Antibody design against a Chloroflexota transposase

Target, a Chloroflexota transposase or possibly one domain of it: MQTVADYWVEQGIEQGIEQGIEQGIEQGIAQGLQETVLDILSVRFDDVPLEIEEAVVAVDDVDRLRYLRRQAVLAVELDEFASLLMKE

Starting heavy and light variable domains, each numbered sequentially: VH: EVQLVESGGGVVQPGGSLRLSCVASGFTFSNYSMNWVRQAPGKGLEWVAFVKYNIDIKYYAESVRGRFTISRDDSKNTVFLQMDSLRPEDTAIYYCAKDSRPPGEVRPYNYFDHWGQGTLVTVSS VL: QSALTQPASVSGSPGQSITISCTGTSSFDIDRRGVSWYRQHPGEAPKAIIFDTNKRPSGISNRFSGSKFGNTASLTISGLQAEDEADYYCAAPVSRHTALFGGGTKVTVL

This is the structural model for those sequences.
């Protein structure tokens, strides 16, 4: 037997699952981009200082990370990338 | 169940070479970075080498840089350590160790969540 | 020798609590680094007992706890038992790819 309260609980669960899936996808994209940026820097410049690694991981905006991914390829020196990383 | 099985240890003279293998099972090997860690008789643990999953990024302890080469073959679930120009101080049990981090985890707080039984390398005249 | 300093030995009686320290140097400060701890019984491979400073892998007794204050991490073993007699190593990341181990501590149960 289903009540009005049962219906509201079911709607809350469905909305929570939907929001959880969307947040998980966005977090997964950001984490993948963070790893890609760090991998590019590691291949090009060998050891990446912990400070730079922490700063890249602190960026959670996907558009910012896509920009940084491009700059990880284009920067001539690690210091040039680090300067771009610190800009808002 | 995660299992790591090392092989290829033995007795060699200084200047000799050995190739160690570590066969993995019980997890998706290609998703995880792998390490070699060694322990000289009666001594502590020393990290030796790292190979990243998915991309050819490798790092070495300064004590072995230029003499040891880590590699992996994901199709065989195997990580290797090629050891050249061996010295008496390389005598140790060599452990294969799995990085705990799943794909995409980039934070530096990794740990070695699974270890093999080790394989003994002895370098003596 | 090691960038992470541990006491060579620590002893305690059954039922007591003991603490093992792991201290970085001025050039290798562990304040912002996640510390892991490994137990090694004689003739066996190391086993992870603490990661990320204070977290336990599945299957590790809650008698083991980790903490950190400034440049020193600590492993505490409460309710000391004979099976806790082993060598204990701390480790900390140098980077996201590499790590360093402490020199190890032999725990003796009296």

All structures and effects on binding described here come from computation, not experiment.

1. Light R96->M changes a CDR-L3 arginine that forms salt bridges with target D39 and E53, hydrogen bonds to S42 and the L38 backbone, and packs against L38. The mutation is predicted to be neutral and is not kept. Methionine retains the packing on target L38 and E53 and a backbone hydrogen bond to E53, suggesting that these matter more than the charge.

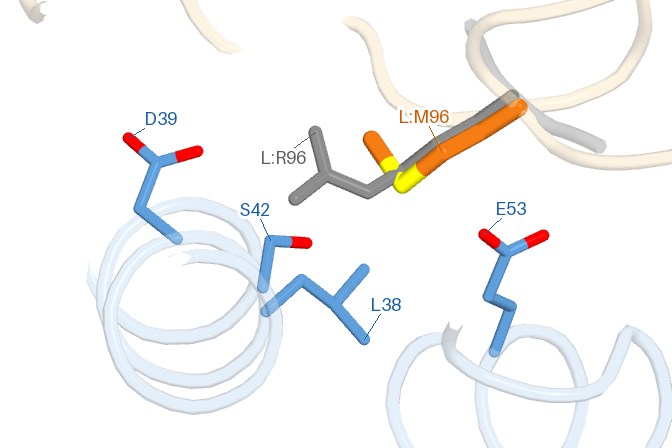
Light R96->M beside target L38, D39, S42 and E53, with the old side chain gray, the new one orange and the target blue. Here and below, any dashes link polar atoms that lie close in one sampled model; the description keeps to bonds found in a majority of the models.

2. Heavy K52->I + heavy I55->Y + heavy Y59->F + light R32->E alters residues that, respectively, pair with target E35 and D39, rest on D39, hydrogen bond to the D46 backbone, and pair with E54. A much weaker binder is expected, with no reliable pose. Removing positive charge from an acidic interface is a plausible cause, though no mutation is isolated.

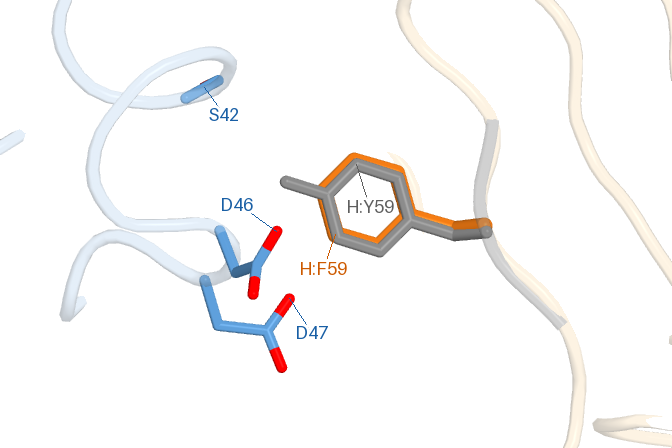
Heavy Y59->F overlaid on the earlier pose, near target S42, D46 and D47.

3. Light R96->K keeps the charge of the arginine that reaches target L38, D39, S42 and E53. It is predicted to be deleterious, and the binding mode becomes uncertain. Since methionine is tolerated, lysine's compact charged tip may sit poorly where arginine's flat end or a nonpolar chain fits.

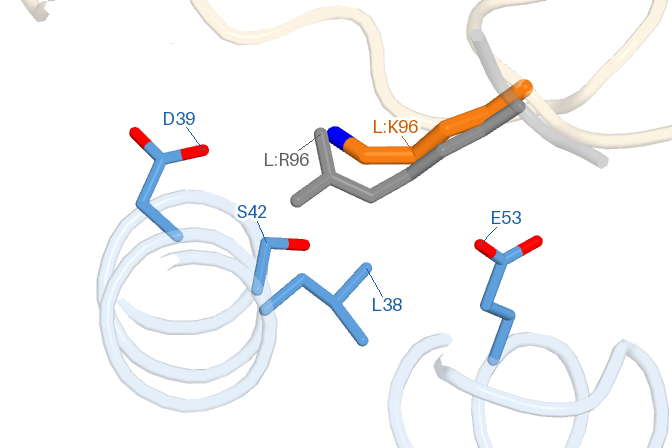
Light R96->K with target L38, D39, S42 and E53.

4. Heavy I57->R replaces a CDR-H2 isoleucine lying against target D39, S42 and V43. This design is expected to bind more weakly and has no dependable pose. Despite the nearby acid, the spot probably suits compact nonpolar packing better than a long, charged side chain.

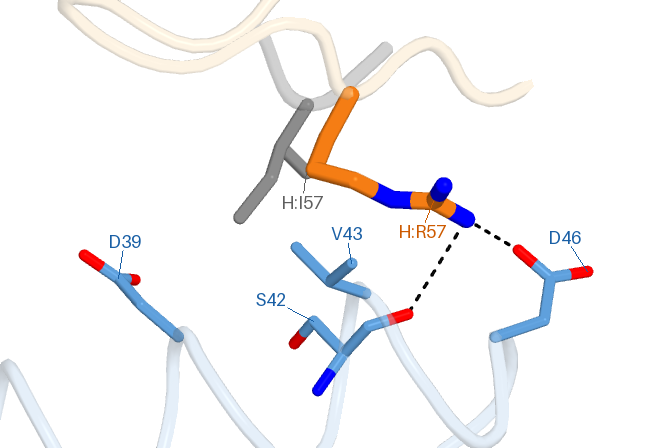
Heavy I57->R among target D39, S42, V43 and D46.

5. Light S95->K lengthens a CDR-L3 residue that only grazes target E53. The change is predicted to be beneficial, giving the best design so far. Lysine lies along the target loop at D47, V48 and P49, and light R96 gains a backbone-to-backbone hydrogen bond with V48. Light P93 replaces heavy P108 against target L50, and heavy R101 pairs with E53, while hydrogen bonds to the target's D46 and L38 backbones disappear. Lysine's long hydrocarbon stem probably helps seat CDR-L3 against the loop.

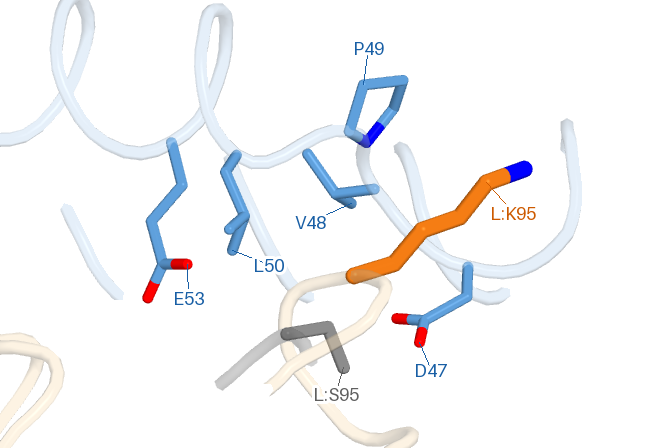
Light S95->K with target D47, V48, P49, L50 and E53.

6. Heavy Y109->R changes a CDR-H3 tyrosine with no lasting target contact. A stronger binder is expected, and the mutation joins light K95 in the best design so far. Arginine forms salt bridges with target E53 and E54, so charge complementarity with this helix likely explains the gain. Nearby, heavy R107 meets target V57 and heavy V106 leaves L38.

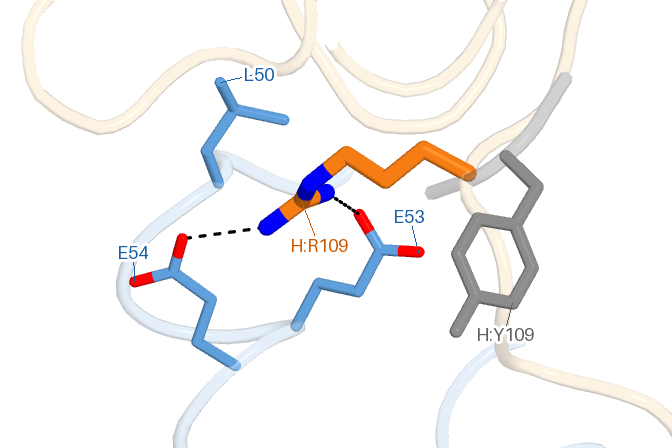
Heavy Y109->R near target L50, E53 and E54.

7. Light H97->Q replaces a CDR-L3 histidine that packs against target D47 and hydrogen bonds to it through both side chain and backbone. The predicted effect is strongly deleterious, leaving no trustworthy pose. Glutamine can also donate hydrogen bonds, so the ring's shape and rigidity may be what counts.

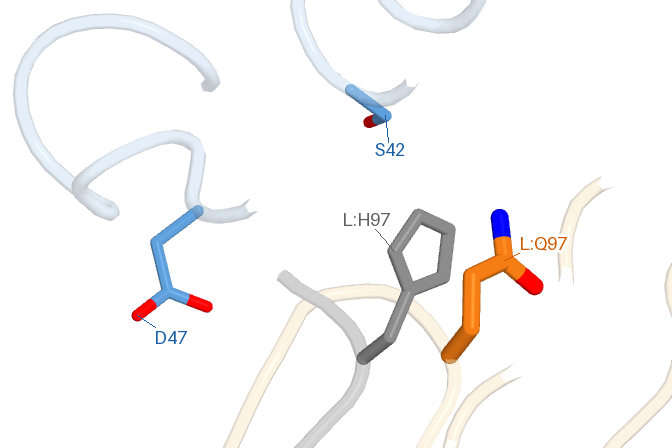
Light H97->Q beside target S42 and D47.

8. Light K95->S restores the original serine in place of the lysine covering target D47, V48 and P49. The result is expected to be a much weaker binder. Serine merely brushes target V48 and E53, and the rearrangement of design 5 reverses, including the backbone bond to V48. This supports the idea that lysine positions the surrounding residues.

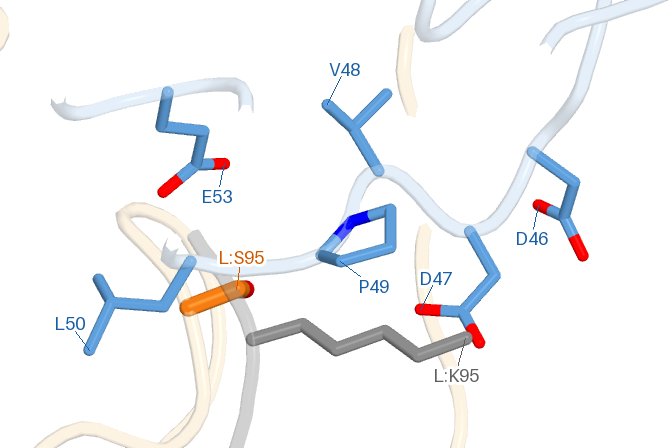
Light K95->S with target residues D46 through L50 and E53.

9. Heavy P103->G + heavy V106->L + light T53->V + light R96->M comes next. Heavy P103 skims target E35, heavy V106 touches V57, and light T53 makes no steady contact. Light R96 now packs on target L38, V48 and E53 and forms a salt bridge with E53. Together the mutations are predicted to be beneficial, and all enter the best design so far. Leucine spans target Q34, L38 and V57, methionine keeps the packing and the V48 backbone bond, and the other new residues contribute little or no contact. Broader nonpolar coverage may outweigh the loss of salt bridges from light R96 to E53 and heavy K52 to E35, but credit cannot be assigned individually.

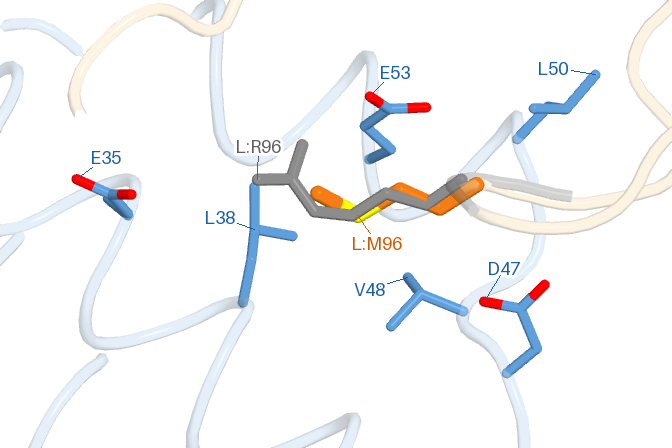
Light R96->M with target E35, L38, D47, V48, L50 and E53.

10. Heavy L106->E puts an acid in place of the CDR-H3 leucine on target Q34, L38 and V57. Predicted binding is far weaker, and the pose is unresolved. A carboxylate is probably costly to bury on this largely nonpolar patch and may be repelled by target E35.

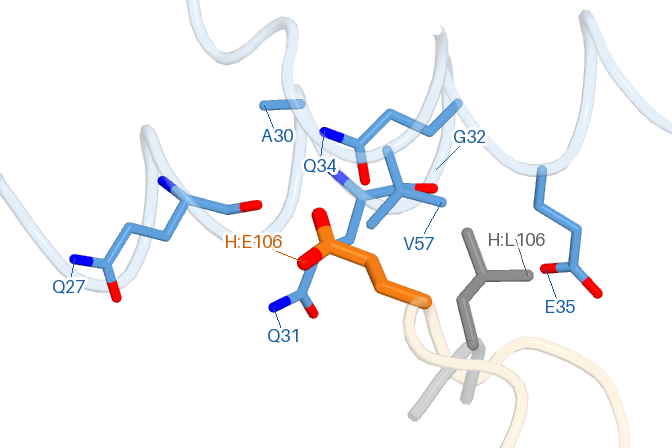
Heavy L106->E overlaid on the earlier pose, near target Q31, Q34, E35 and V57.

11. Light M96->Y substitutes an aromatic ring for the methionine nestled among target L38, V48 and E53. It is predicted to be highly deleterious, with no convincing placement of the antibody. The ring may be too wide and rigid for a site that accepts slender methionine and arginine.

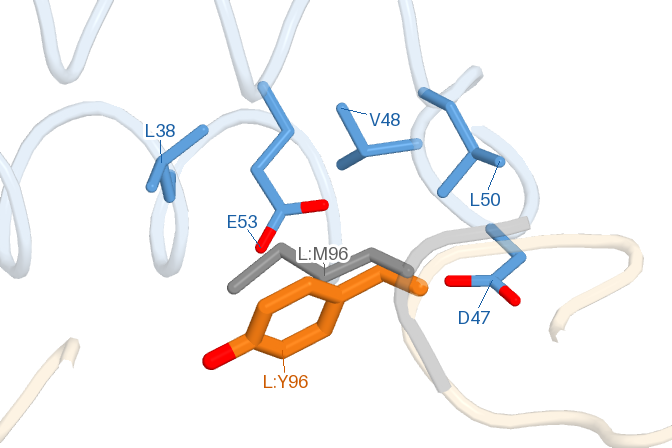
Light M96->Y overlaid on the earlier pose, among target L38, V48 and E53.

12. Heavy Y59->F + heavy L106->V + light M96->K + light T98->E changes the nonpolar contacts around target L38, along with a tyrosine that rests on D47 and a threonine that hydrogen bonds to it. A far weaker binder is expected, and no clear pose emerges. Glutamate could repel target D47, and lysine at light 96 already fares poorly in design 3, but their effects are not separated here.

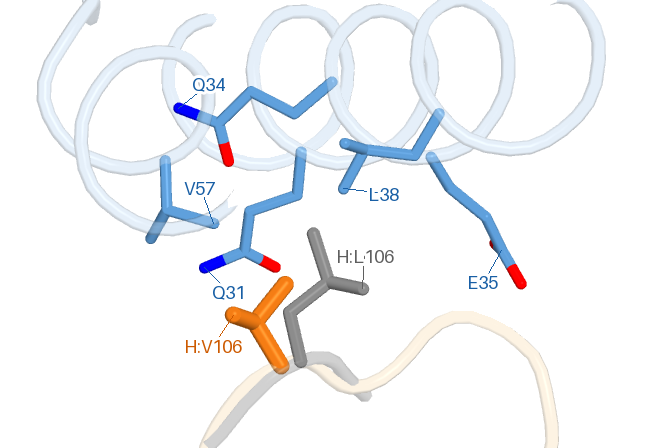
Heavy L106->V overlaid on the earlier pose, near target Q34, L38 and V57.

13. Heavy I55->T + light P93->R + light K95->T + light M96->G alters a marginal contact with target D39 and V43, plus CDR-L3 residues covering L38, D47 through L50, and E53. The combination is predicted to be severely deleterious and yields no reliable complex. Shortening light 95 and 96 likely strips away packing, although the other mutations may contribute.

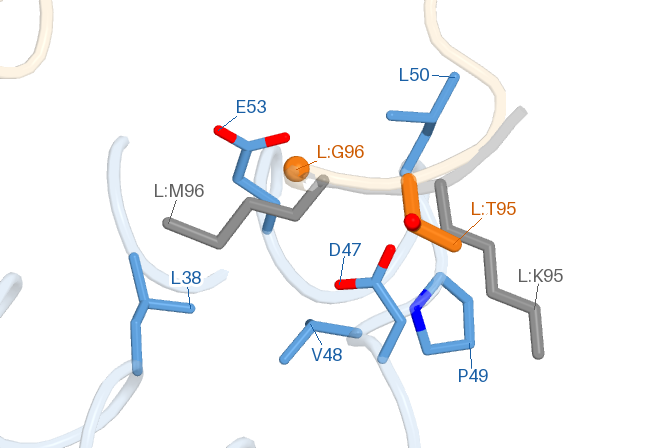
Light M96->G + light K95->T overlaid on the earlier pose, with target L38, D47, V48 and P49.

14. Light R32->H replaces the CDR-L1 arginine paired with target E54. This design is expected to bind much more weakly, and its orientation is uncertain. Histidine is shorter and mostly uncharged at neutral pH, so it probably cannot sustain the salt bridge.

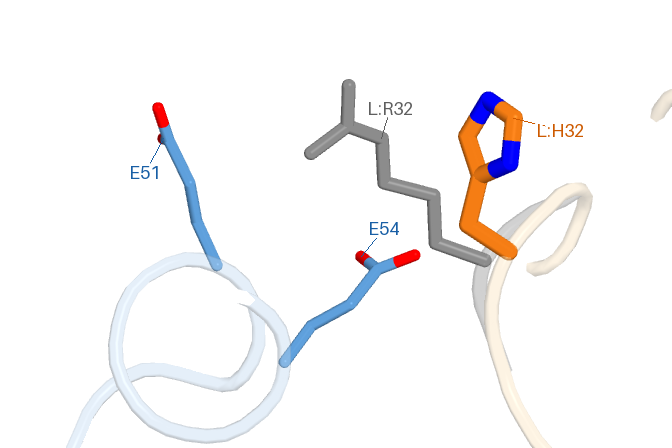
Light R32->H overlaid on the earlier pose, beside target E51 and E54.

15. Heavy Y53->P changes the CDR-H2 tyrosine that hydrogen bonds to target E35. The prediction is strongly deleterious, with no settled pose. Proline has no hydrogen bond donor and restricts the backbone, so it may both lose the contact and distort the loop.

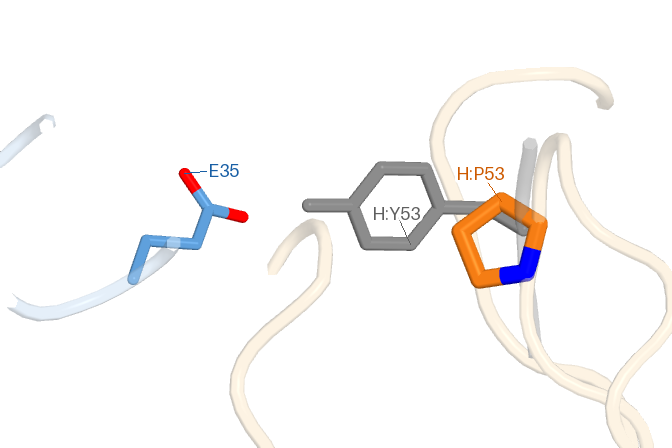
Heavy Y53->P overlaid on the earlier pose, next to target E35.

16. Heavy I57->L + heavy G103->A + light R33->N + light K95->Y changes residues that, in order, pack on target S42 and V43, graze E35, rest on L50, and cover D47 through P49. Much weaker binding is expected, without a credible pose. Disturbed light-chain packing along the target loop is one possibility, but the contacts do not single out a cause.

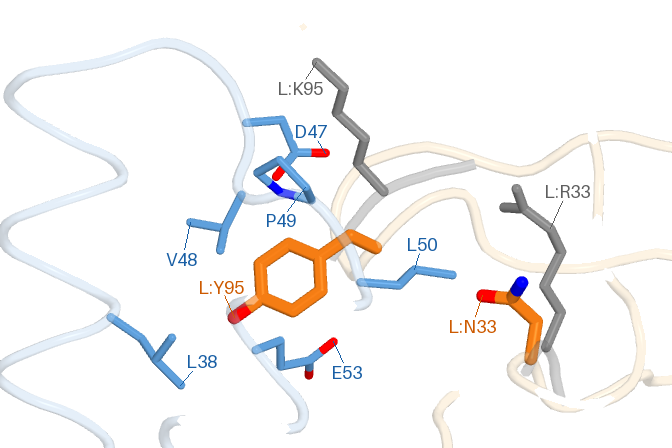
Light K95->Y + light R33->N overlaid on the earlier pose, with target D47, V48, P49 and L50.

17. Light M96->K introduces charge where methionine meets target L38, V48 and E53. It is predicted to be markedly deleterious, and the complex is poorly defined. As in design 3, pairing with a nearby acid apparently cannot repay the cost of placing lysine's tip against nonpolar residues.

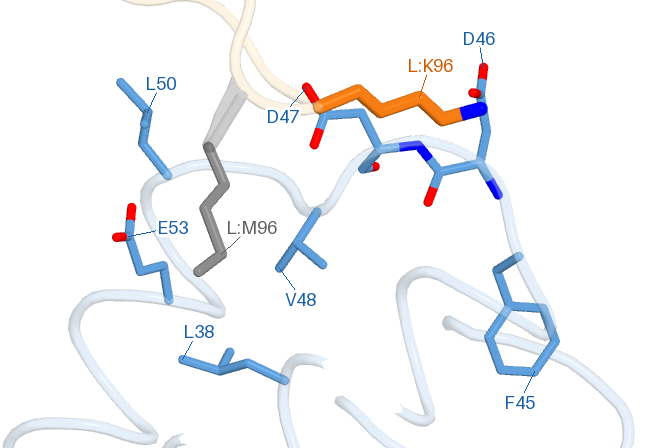
Light M96->K overlaid on the earlier pose, among target L38, V48 and E53.

Design 9 is the best overall. It has a confidently modelled interface and is expected to be a much stronger binder than the start. It carries heavy P103->G + heavy V106->L + heavy Y109->R + light T53->V + light S95->K + light R96->M.

Final sequences: VH: EVQLVESGGGVVQPGGSLRLSCVASGFTFSNYSMNWVRQAPGKGLEWVAFVKYNIDIKYYAESVRGRFTISRDDSKNTVFLQMDSLRPEDTAIYYCAKDSRPGGELRPRNYFDHWGQGTLVTVSS VL: QSALTQPASVSGSPGQSITISCTGTSSFDIDRRGVSWYRQHPGEAPKAIIFDVNKRPSGISNRFSGSKFGNTASLTISGLQAEDEADYYCAAPVKMHTALFGGGTKVTVL

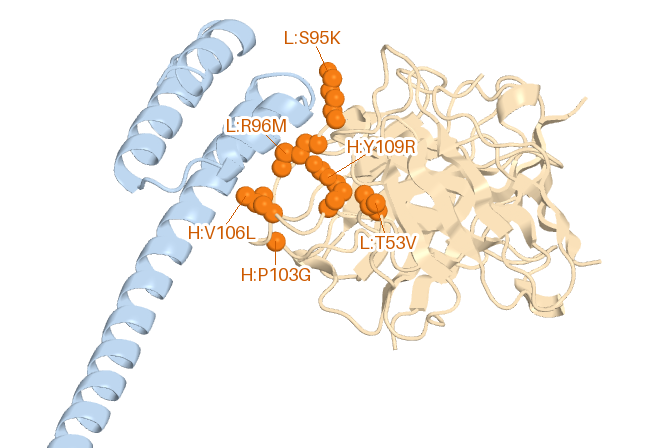
The final complex, with the target pale blue, the binder pale orange and the changed side chains as orange spheres.

The predictions favor nonpolar packing surrounded by positive charges and hydrogen bond donors. Leucine at heavy 106 and methionine at light 96 cover target L38, V57 and V48, while isoleucine at heavy 57 covers V43. CDR-L3 follows the target loop, with the long lysine at light 95 along D47 through P49, and light H97 and T98 hydrogen bonding to D47. Light P93 and R33 rest on target L50.

The target's acids are met by arginines at heavy 107 and 109 for E53, arginine at light 32 for E54, lysine at heavy 52 for D39, and tyrosine at heavy 53 for E35.

The predictions disfavor glutamate at heavy 106, arginine at heavy 57, lysine or tyrosine at light 96, and serine at light 95. They also argue against giving up light R32, light H97 or heavy Y53. Even on this acidic target, added positive charge is favored only where the side chain also fits its surroundings.